Researcher: The target is the bacterial endoribonuclease HigB: MPRIKIILDVIEVAQTLEELDIIGFGFHALTGDKAGRYAITVLRNWRITFGWCNAEAIDIDLEDYHGK

The starting nanobody, numbered sequentially along its chain, is: QVQLVESGGGLVQAGDSLRLSCAASGRTDGTKIAGWFRQALGKEREFVAVILLKFGLAYYTDSVKGRFTISRDNAKNTVYLQMNSLKPEDTAVYYCARGVLSEDDDYESPGVYEYWGQGTQVTVSS

A model of the two together, with the target as the first chain:
């Protein structure tokens, strides 16, 4: 799906987390046992998650987040 | 309200290059993507290229990859389409458009673009 490619491309070029807070991305910080990570919505039940270190996304993953 | 004006079209021979420009005026802060579409005689308007204005990221239809480059100059509110290695099949009226990103990201669909230019003719002879 082009949306995953667009999101990964944007994550790669963004210089700050603030740049990722874009209408339509559903960007937000995660809490609890995933505190320190962030999410961008791909589909209603799927998200891309990642950490942020030294102006770079790290540990990028694609997650099914039903009920989490 | 956004106004878009294309320029740079013309008659060229196969293998030549052209650069199209799309100047935007008005309230452009509500538009997040800019695209180029083309319409050949007797055909539907088709997607050519899109650029994410904030990031400069670009995506293309397969038939133009490696030959066309979309770019922008945010200070001038202008989007460009550099067309290299032109082919007769590239003959069309080229339209620029501006719209927003949506959750569905259907940037190839004309329906996601709110503002359109009037078009500029590109004709490539063999």
């Amino acid at each position: 799906m082009p949306r995953i490619k667009i999101i990964l491309d944007v994550i790669e070029v963004a210089q700050t987390l603030e740049e990722l807070d874009i209408i339509g991305f559903g960007f937000h910080a995660l809490t609890g046992d995933k505190a320190g990570r962030y999410a961008i919505t791909v589909l209603r039940n799927w998200r891309i998650t990642f950490g942020w270190c030294n102006a770079e996304a790290i540990d990028i993953d694609l997650e099914d987040y039903h009920g989490k | 309200q956004v106004q878009l004006v294309e320029s740079g079209g013309g008659l060229v021979q196969a293998g030549d290059s052209l650069r199209l420009s799309c100047a935007a005026s008005g309230r452009t802060d509500g538009t997040k993507i800019a695209g180029w579409f083309r319409q050949a005689l007797g055909k539907e308007r088709e997607f050519v290229a899109v650029i994410l204005l904030k990031f400069g990221l670009a995506y293309y239809t397969d038939s133009v990859k490696g030959r066309f480059t979309i770019s922008r100059d945010n200070a001038k509110n202008t989007v460009y389409l550099q067309m290299n290695s032109l082919k007769p099949e590239d003959t069309a009226v080229y339209y620029c458009a501006r719209g927003v990103l949506s959750e569905d990201d259907d940037y190839e669909s004309p329906g996601v673009y709110e503002y359109w230019g009037q078009g500029t003719q590109v004709t490539v002879s063999s």

Modeller: All structures and binding outcomes here are predicted, not measured.

Researcher: Does Tyr59Phe with Leu101Met compromise binding relative to the starting design?

Modeller: Yes, severely: the prediction finds no reliable pose. In CDR2, Tyr59 rests against target Lys5 and Ile6 and hydrogen-bonds to Asp9, while CDR3's Leu101 only grazes target Ile23. Phenylalanine lacks the hydroxyl for that bond, a plausible cause, though either substitution could be responsible.

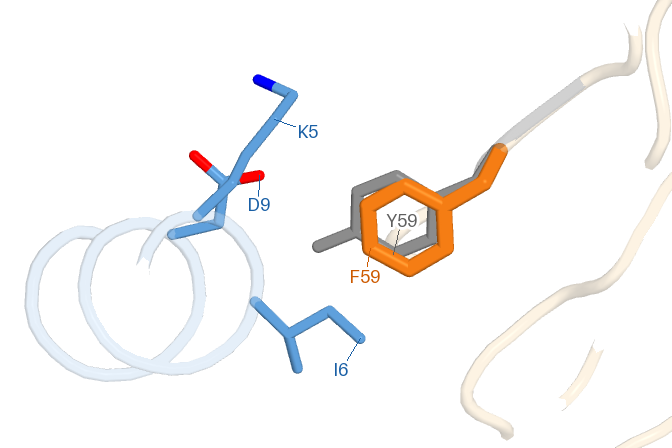
Tyr59Phe overlaid on the earlier pose near target Lys5, Ile6 and Asp9, with old side chains gray, new ones orange and target residues blue. In every panel, a dashed line is a polar contact in that particular model; a bond that most other predictions lack is treated as absent in the text.

Researcher: Do Leu52Arg and Leu57Val make the association less stable?

Modeller: Yes, far less in the model, with no dependable pose. These CDR2 leucines face a target helix, Leu52 brushing Ile6 and Val10, and Leu57 covering Asp9, Val10 and Val13. Arginine may bring charge into a greasy patch, and valine may fall short.

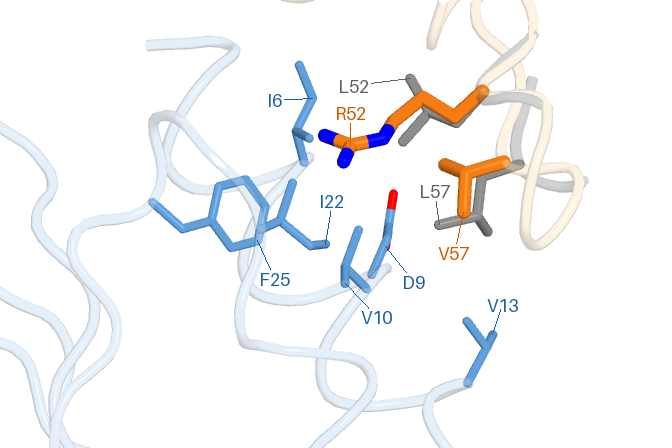
Leu52Arg and Leu57Val overlaid on the earlier pose near target Ile6, Val10 and Val13.

Researcher: Should the Lys32Val, Ser102Gly variant bind worse?

Modeller: No, it should bind better, and it becomes the baseline. In CDR1, Lys32 has no lasting contact, whereas valine meets target Ile22 and Ile23, a natural hydrophobic match. Ser102 only skims target Arg3, but Gly102 hydrogen-bonds to it through the binder's backbone. Leu52 also settles onto target Ile6, and Val100 onto Ile23. The credit can't be divided.

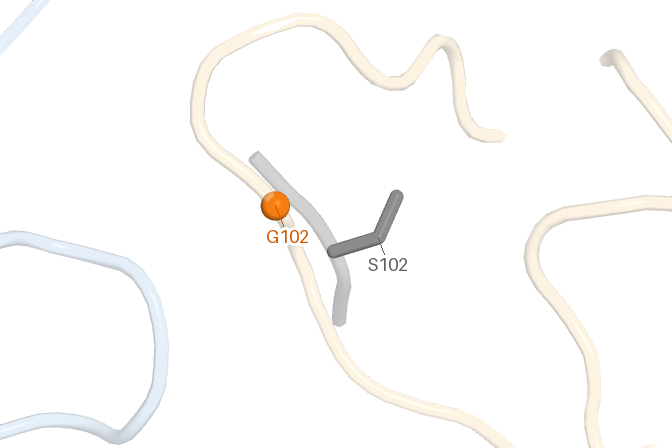
Ser102Gly, with no target residue close enough to draw.

Researcher: Does Leu57Ile with Gly102Gln compromise binding?

Modeller: No, it is predicted to match the baseline, which stays. Isoleucine, leucine's isomer, covers the same target Asp9, Val10 and Val13. Gln102 keeps the backbone bond to target Arg3, so that bond doesn't require glycine.

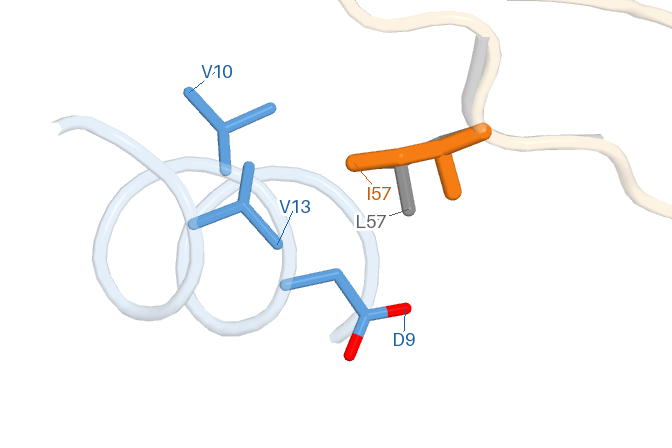
Leu57Ile beside target Asp9, Val10 and Val13.

Researcher: Do Val32Tyr and Gly102Glu destabilize the association?

Modeller: Yes, the modelled association is less stable. Tyr32 still lies against target Ile22 and Ile23, but Glu102 loses the backbone bond and merely brushes target Arg3 and Gly24. That loss may explain it, as may tyrosine's bulk. An acid near an arginine doesn't guarantee a salt bridge.

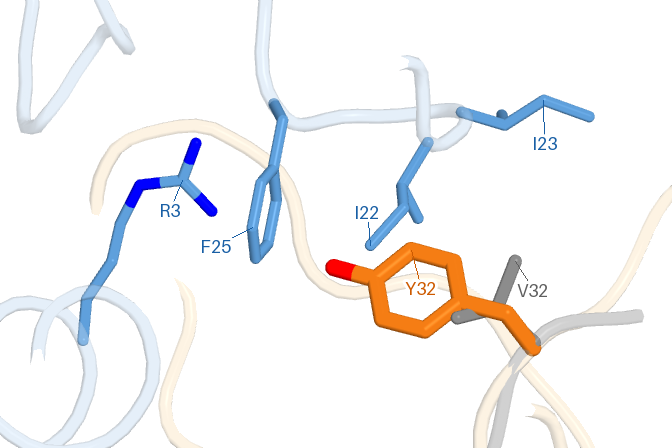
Val32Tyr with target Arg3, Ile22, Ile23 and Phe25.

Researcher: Would you expect worse binding from Leu57Met with Tyr59Arg?

Modeller: Yes, far worse, without a credible predicted pose. Both of the original residues grip the target helix, Leu57 from Asp9 to Val13 and Tyr59 from Lys5 to Asp9. Arginine could in principle pair with Asp9, but swapping a ring and a branched side chain for flexible ones probably spoils the fit.

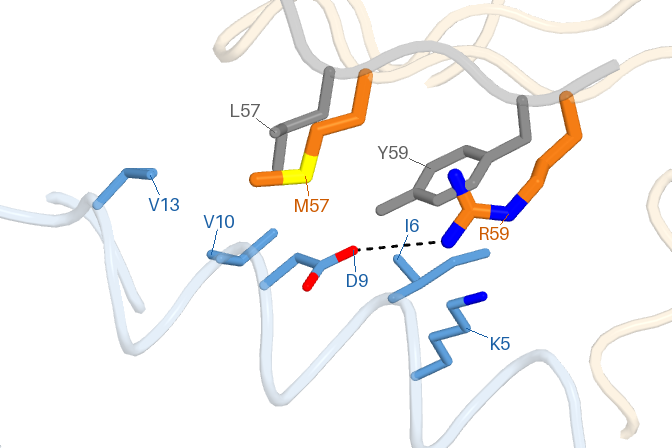
Leu57Met and Tyr59Arg beside target Lys5, Ile6, Asp9, Val10 and Val13.

Researcher: Is binding compromised by Asp29Asn and Leu57Phe?

Modeller: Yes, greatly, and the model can't place the binder with confidence. CDR1's Asp29 hardly reaches target Ile23, so suspicion falls on Leu57, whose seat on target Asp9, Val10 and Val13 may not suit a broad ring.

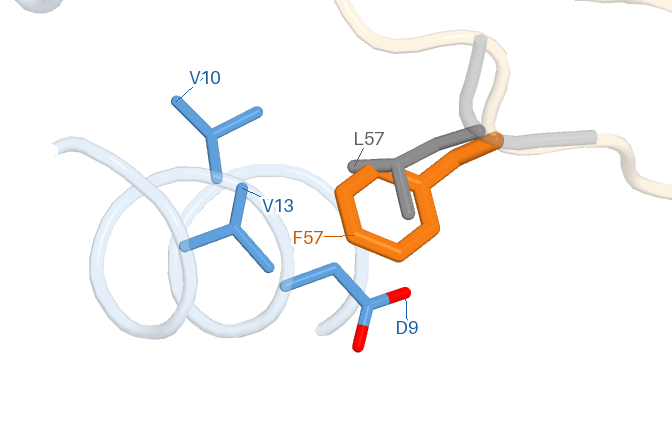
Leu57Phe beside target Asp9, Val10 and Val13.

Researcher: Is the association less stable with Leu52Tyr and Leu101Ile?

Modeller: Yes, much less by prediction, with no trustworthy pose. Both leucines press on target Ile6 in the baseline. Tyrosine adds bulk and isoleucine branches nearer the backbone, so either might disturb their shared packing.

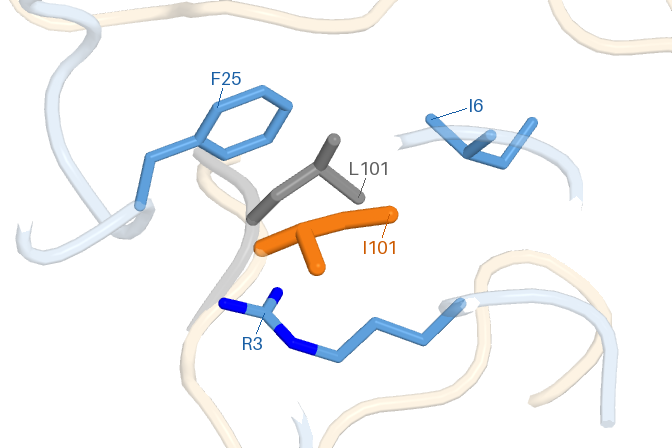
Leu101Ile with target Arg3, Ile6 and Phe25.

Researcher: Should Val100Met with Leu101Gly bind worse?

Modeller: Yes, it is expected to bind worse. Met100 only grazes target Ile23, where valine sits snugly, and Gly101 has no side chain to meet Ile6. Leu52 also leaves target Ile6, Tyr59 leaves Lys5, and Gly102 loses its bond to Arg3. These CDR3 residues seem to support their neighbours' contacts too.

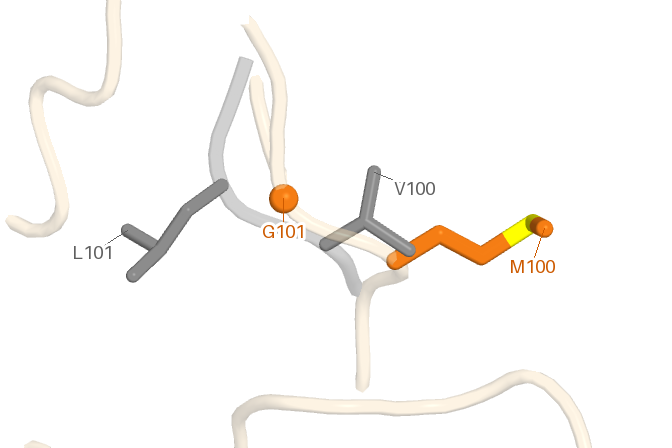
Val100Met and Leu101Gly, with the old binder overlaid on the new pose and no target residue close enough to draw.

Researcher: Do Leu52Val and Lys54Tyr compromise binding?

Modeller: No, they bring a predicted improvement and form the new baseline. In CDR2, Lys54 leans on target Glu19 and hydrogen-bonds to its backbone. Tyr54 also packs and hydrogen-bonds there, offering a rigid ring and a hydroxyl. Val52 has a lighter touch on target Ile6 than leucine, while Leu101 gains a backbone bond to Arg3. Either substitution could drive the gain.

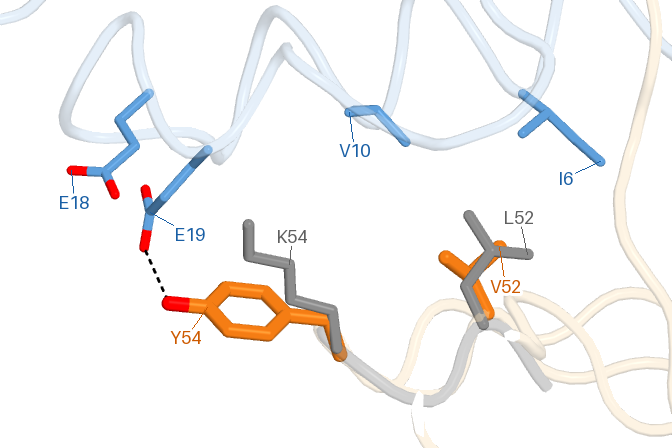
Leu52Val and Lys54Tyr with target Ile6, Val10, Glu18 and Glu19.

Researcher: Does Val100Leu with Glu103Ile make the complex less stable?

Modeller: No, computed stability is about the same, so the baseline stands. Leu100 meets target Ile23 as valine does. Glu103 rests on Thr41 in a target strand, and isoleucine extends that contact to Leu43 without evident benefit.

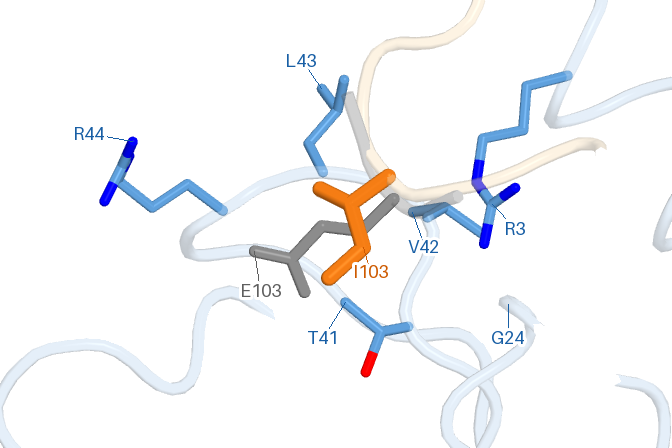
Glu103Ile near target Arg3, Thr41 and Leu43.

Researcher: Should we expect worse binding with Gly30His and Gly102Ala?

Modeller: No, the prediction is about level, and neither is kept. In CDR1, His30 rests on target Ile23, which glycine scarcely reaches, and Ala102 preserves the backbone bond to target Arg3. Again, extra contact brings no clear gain.

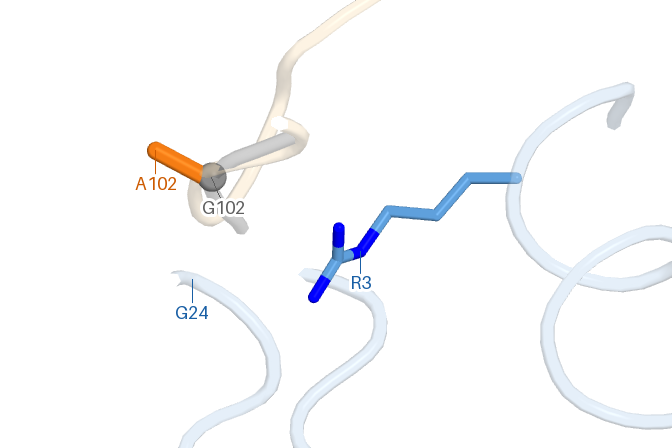
Gly102Ala beside target Arg3 and Gly24.

Researcher: Does Tyr59Trp with Asp104Leu compromise binding?

Modeller: Yes, heavily, as no convincing pose is predicted. CDR3's Asp104 only skirts target Leu43 and Arg44, making position 59 the likelier cause. Tryptophan is larger and probably can't reproduce tyrosine's fit against target Lys5 and Ile6 or its bond to Asp9.

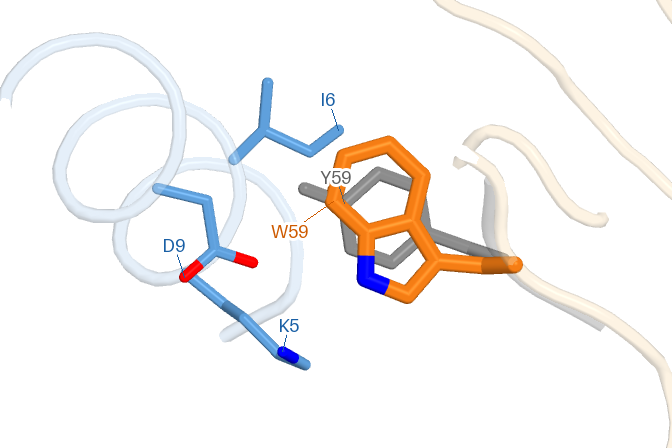
Tyr59Trp beside target Lys5, Ile6 and Asp9.

Researcher: Do Asp104Arg and Val112Gln make the association less stable?

Modeller: No, it becomes more stable in the model, and both join the baseline. Arg104 gives up aspartate's faint contact with target Leu43 and Arg44, and position 112 has no steady contact either way. Elsewhere, Val52 gains packing on target Ile6, Leu101 on Phe25 and Asp106 on Pro2, while Tyr59 leaves Lys5. Direct contacts don't explain this, though CDR3 may settle differently.

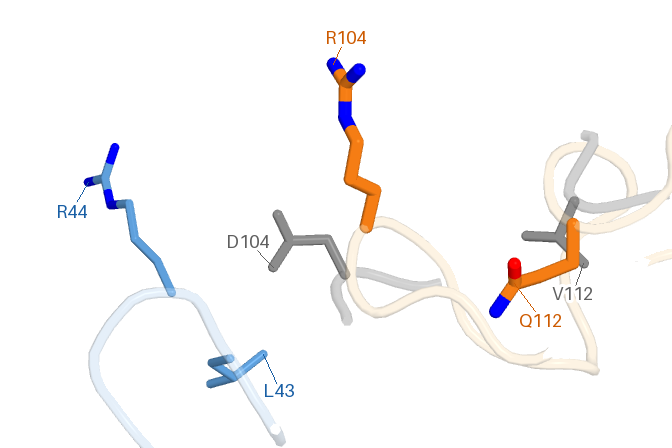
Asp104Arg and Val112Gln, with target Leu43 and Arg44.

Researcher: Should the Gly30Leu, Val32Leu variant bind worse?

Modeller: Yes, it should bind far worse. Leu30 loses glycine's slight touch on target Ile23, and Leu32 keeps Ile22 but loses Ile23. Tyr59 regains target Lys5, but Val100 leaves Ile23, Val52 leaves Ile6, and Leu101 loses its bond to Arg3. The larger CDR1 side chains may shift the neighbouring loops.

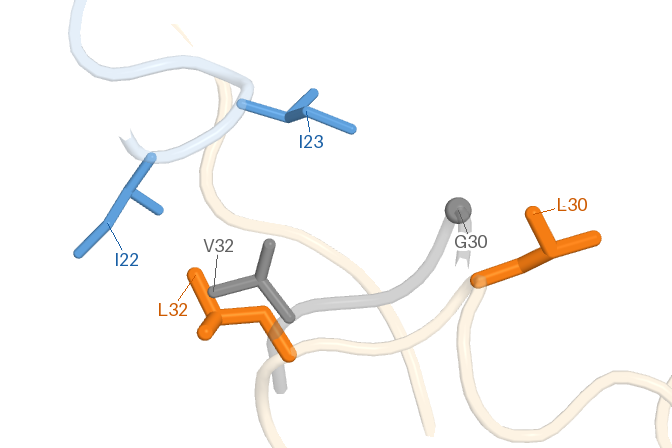
Gly30Leu and Val32Leu with target Ile22 and Ile23.

Researcher: Do Leu101Tyr and Tyr107Ile compromise binding?

Modeller: Yes, predicted binding is weaker. Tyr101 keeps leucine's contacts with target Arg3, Ile6 and Phe25 and adds packing on Arg3. In CDR3, Ile107 holds target Ile6 but trades Pro2 for Met1, which Tyr59 and Glu108 also engage. Meanwhile Val52 loses target Ile6 and Asp106 loses Pro2. Contacts with the chain's probably mobile tip may be poor compensation.

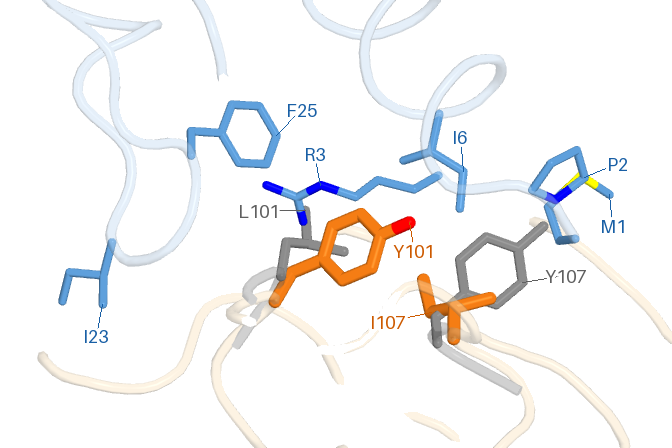
Leu101Tyr and Tyr107Ile near target Met1, Pro2, Arg3, Ile6 and Phe25.

Researcher: Is the association less stable with Asp105Glu and Asp106Glu?

Modeller: No, it is predicted to be more stable, and this becomes the baseline. CDR3's position 105 has no steady contact before or after. Glu106 keeps aspartate's packing on target Pro2 and adds a hydrogen bond to Arg3's backbone, plausibly because it is one carbon longer. Leu101 also gains a backbone-to-backbone bond with target Ile23.

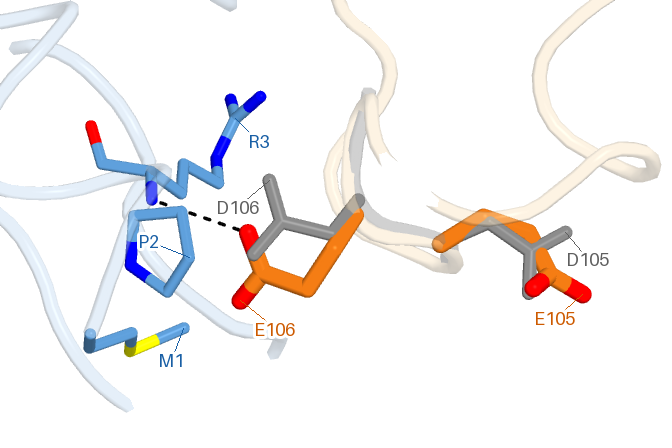
Asp105Glu and Asp106Glu with target Met1, Pro2 and Arg3.

Researcher: Should Tyr59Phe with Leu101Trp bind worse?

Modeller: Yes, far worse in the prediction, which yields no secure pose. Phenylalanine again removes the hydroxyl that bonds to target Asp9. Leu101 nestles against target Ile6 and Phe25, with backbone bonds to Arg3 and Ile23, and tryptophan may be too large there.

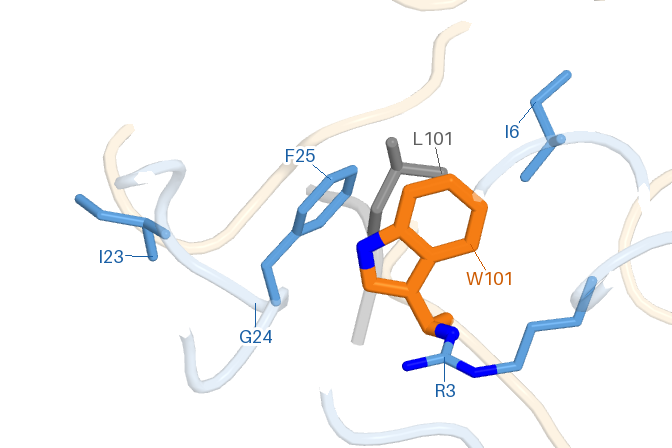
Leu101Trp with target Arg3, Ile6, Ile23, Gly24 and Phe25.

Researcher: Which design is best overall?

Modeller: The one carrying Lys32Val, Leu52Val, Lys54Tyr, Ser102Gly, Asp104Arg, Asp105Glu, Asp106Glu and Val112Gln. It has a confidently modelled interface and is predicted to bind far better than the start.

Its sequence is: QVQLVESGGGLVQAGDSLRLSCAASGRTDGTVIAGWFRQALGKEREFVAVIVLYFGLAYYTDSVKGRFTISRDNAKNTVYLQMNSLKPEDTAVYYCARGVLGEREEYESPGQYEYWGQGTQVTVSS

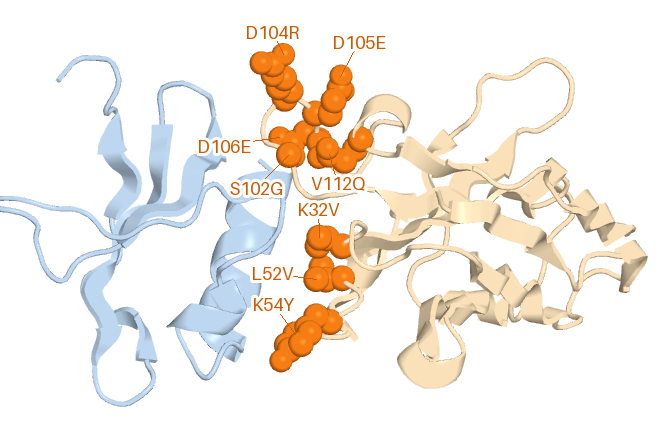
The final complex, with the target pale blue, the binder pale orange and side chains that differ from the start as orange spheres.

Researcher: What does this target want from a binder?

Modeller: The predictions favor closely fitted hydrophobic side chains supported by hydrogen bonds. Along the target helix from Ile6 to Ala14, that means Tyr59 bonding to Asp9, leucine or isoleucine at 57, a compact aliphatic residue at 52, and Phe55, which is never varied. Tyr54 suits target Glu19. Target Ile22 and Ile23 are best served by valine at 32 and valine or leucine at 100.

In CDR3, they favor Leu101 against target Ile6 and Phe25, backbone bonds from 101 and 102 to Arg3, and Glu106 and Tyr107 against Pro2. Position 102 accepts glycine, alanine or glutamine.

They disfavor replacing Tyr59 or Leu101, enlarging 32 or 52, valine, methionine or phenylalanine at 57, and glutamate at 102. Since every substitution comes paired with another, each of these preferences is an inference.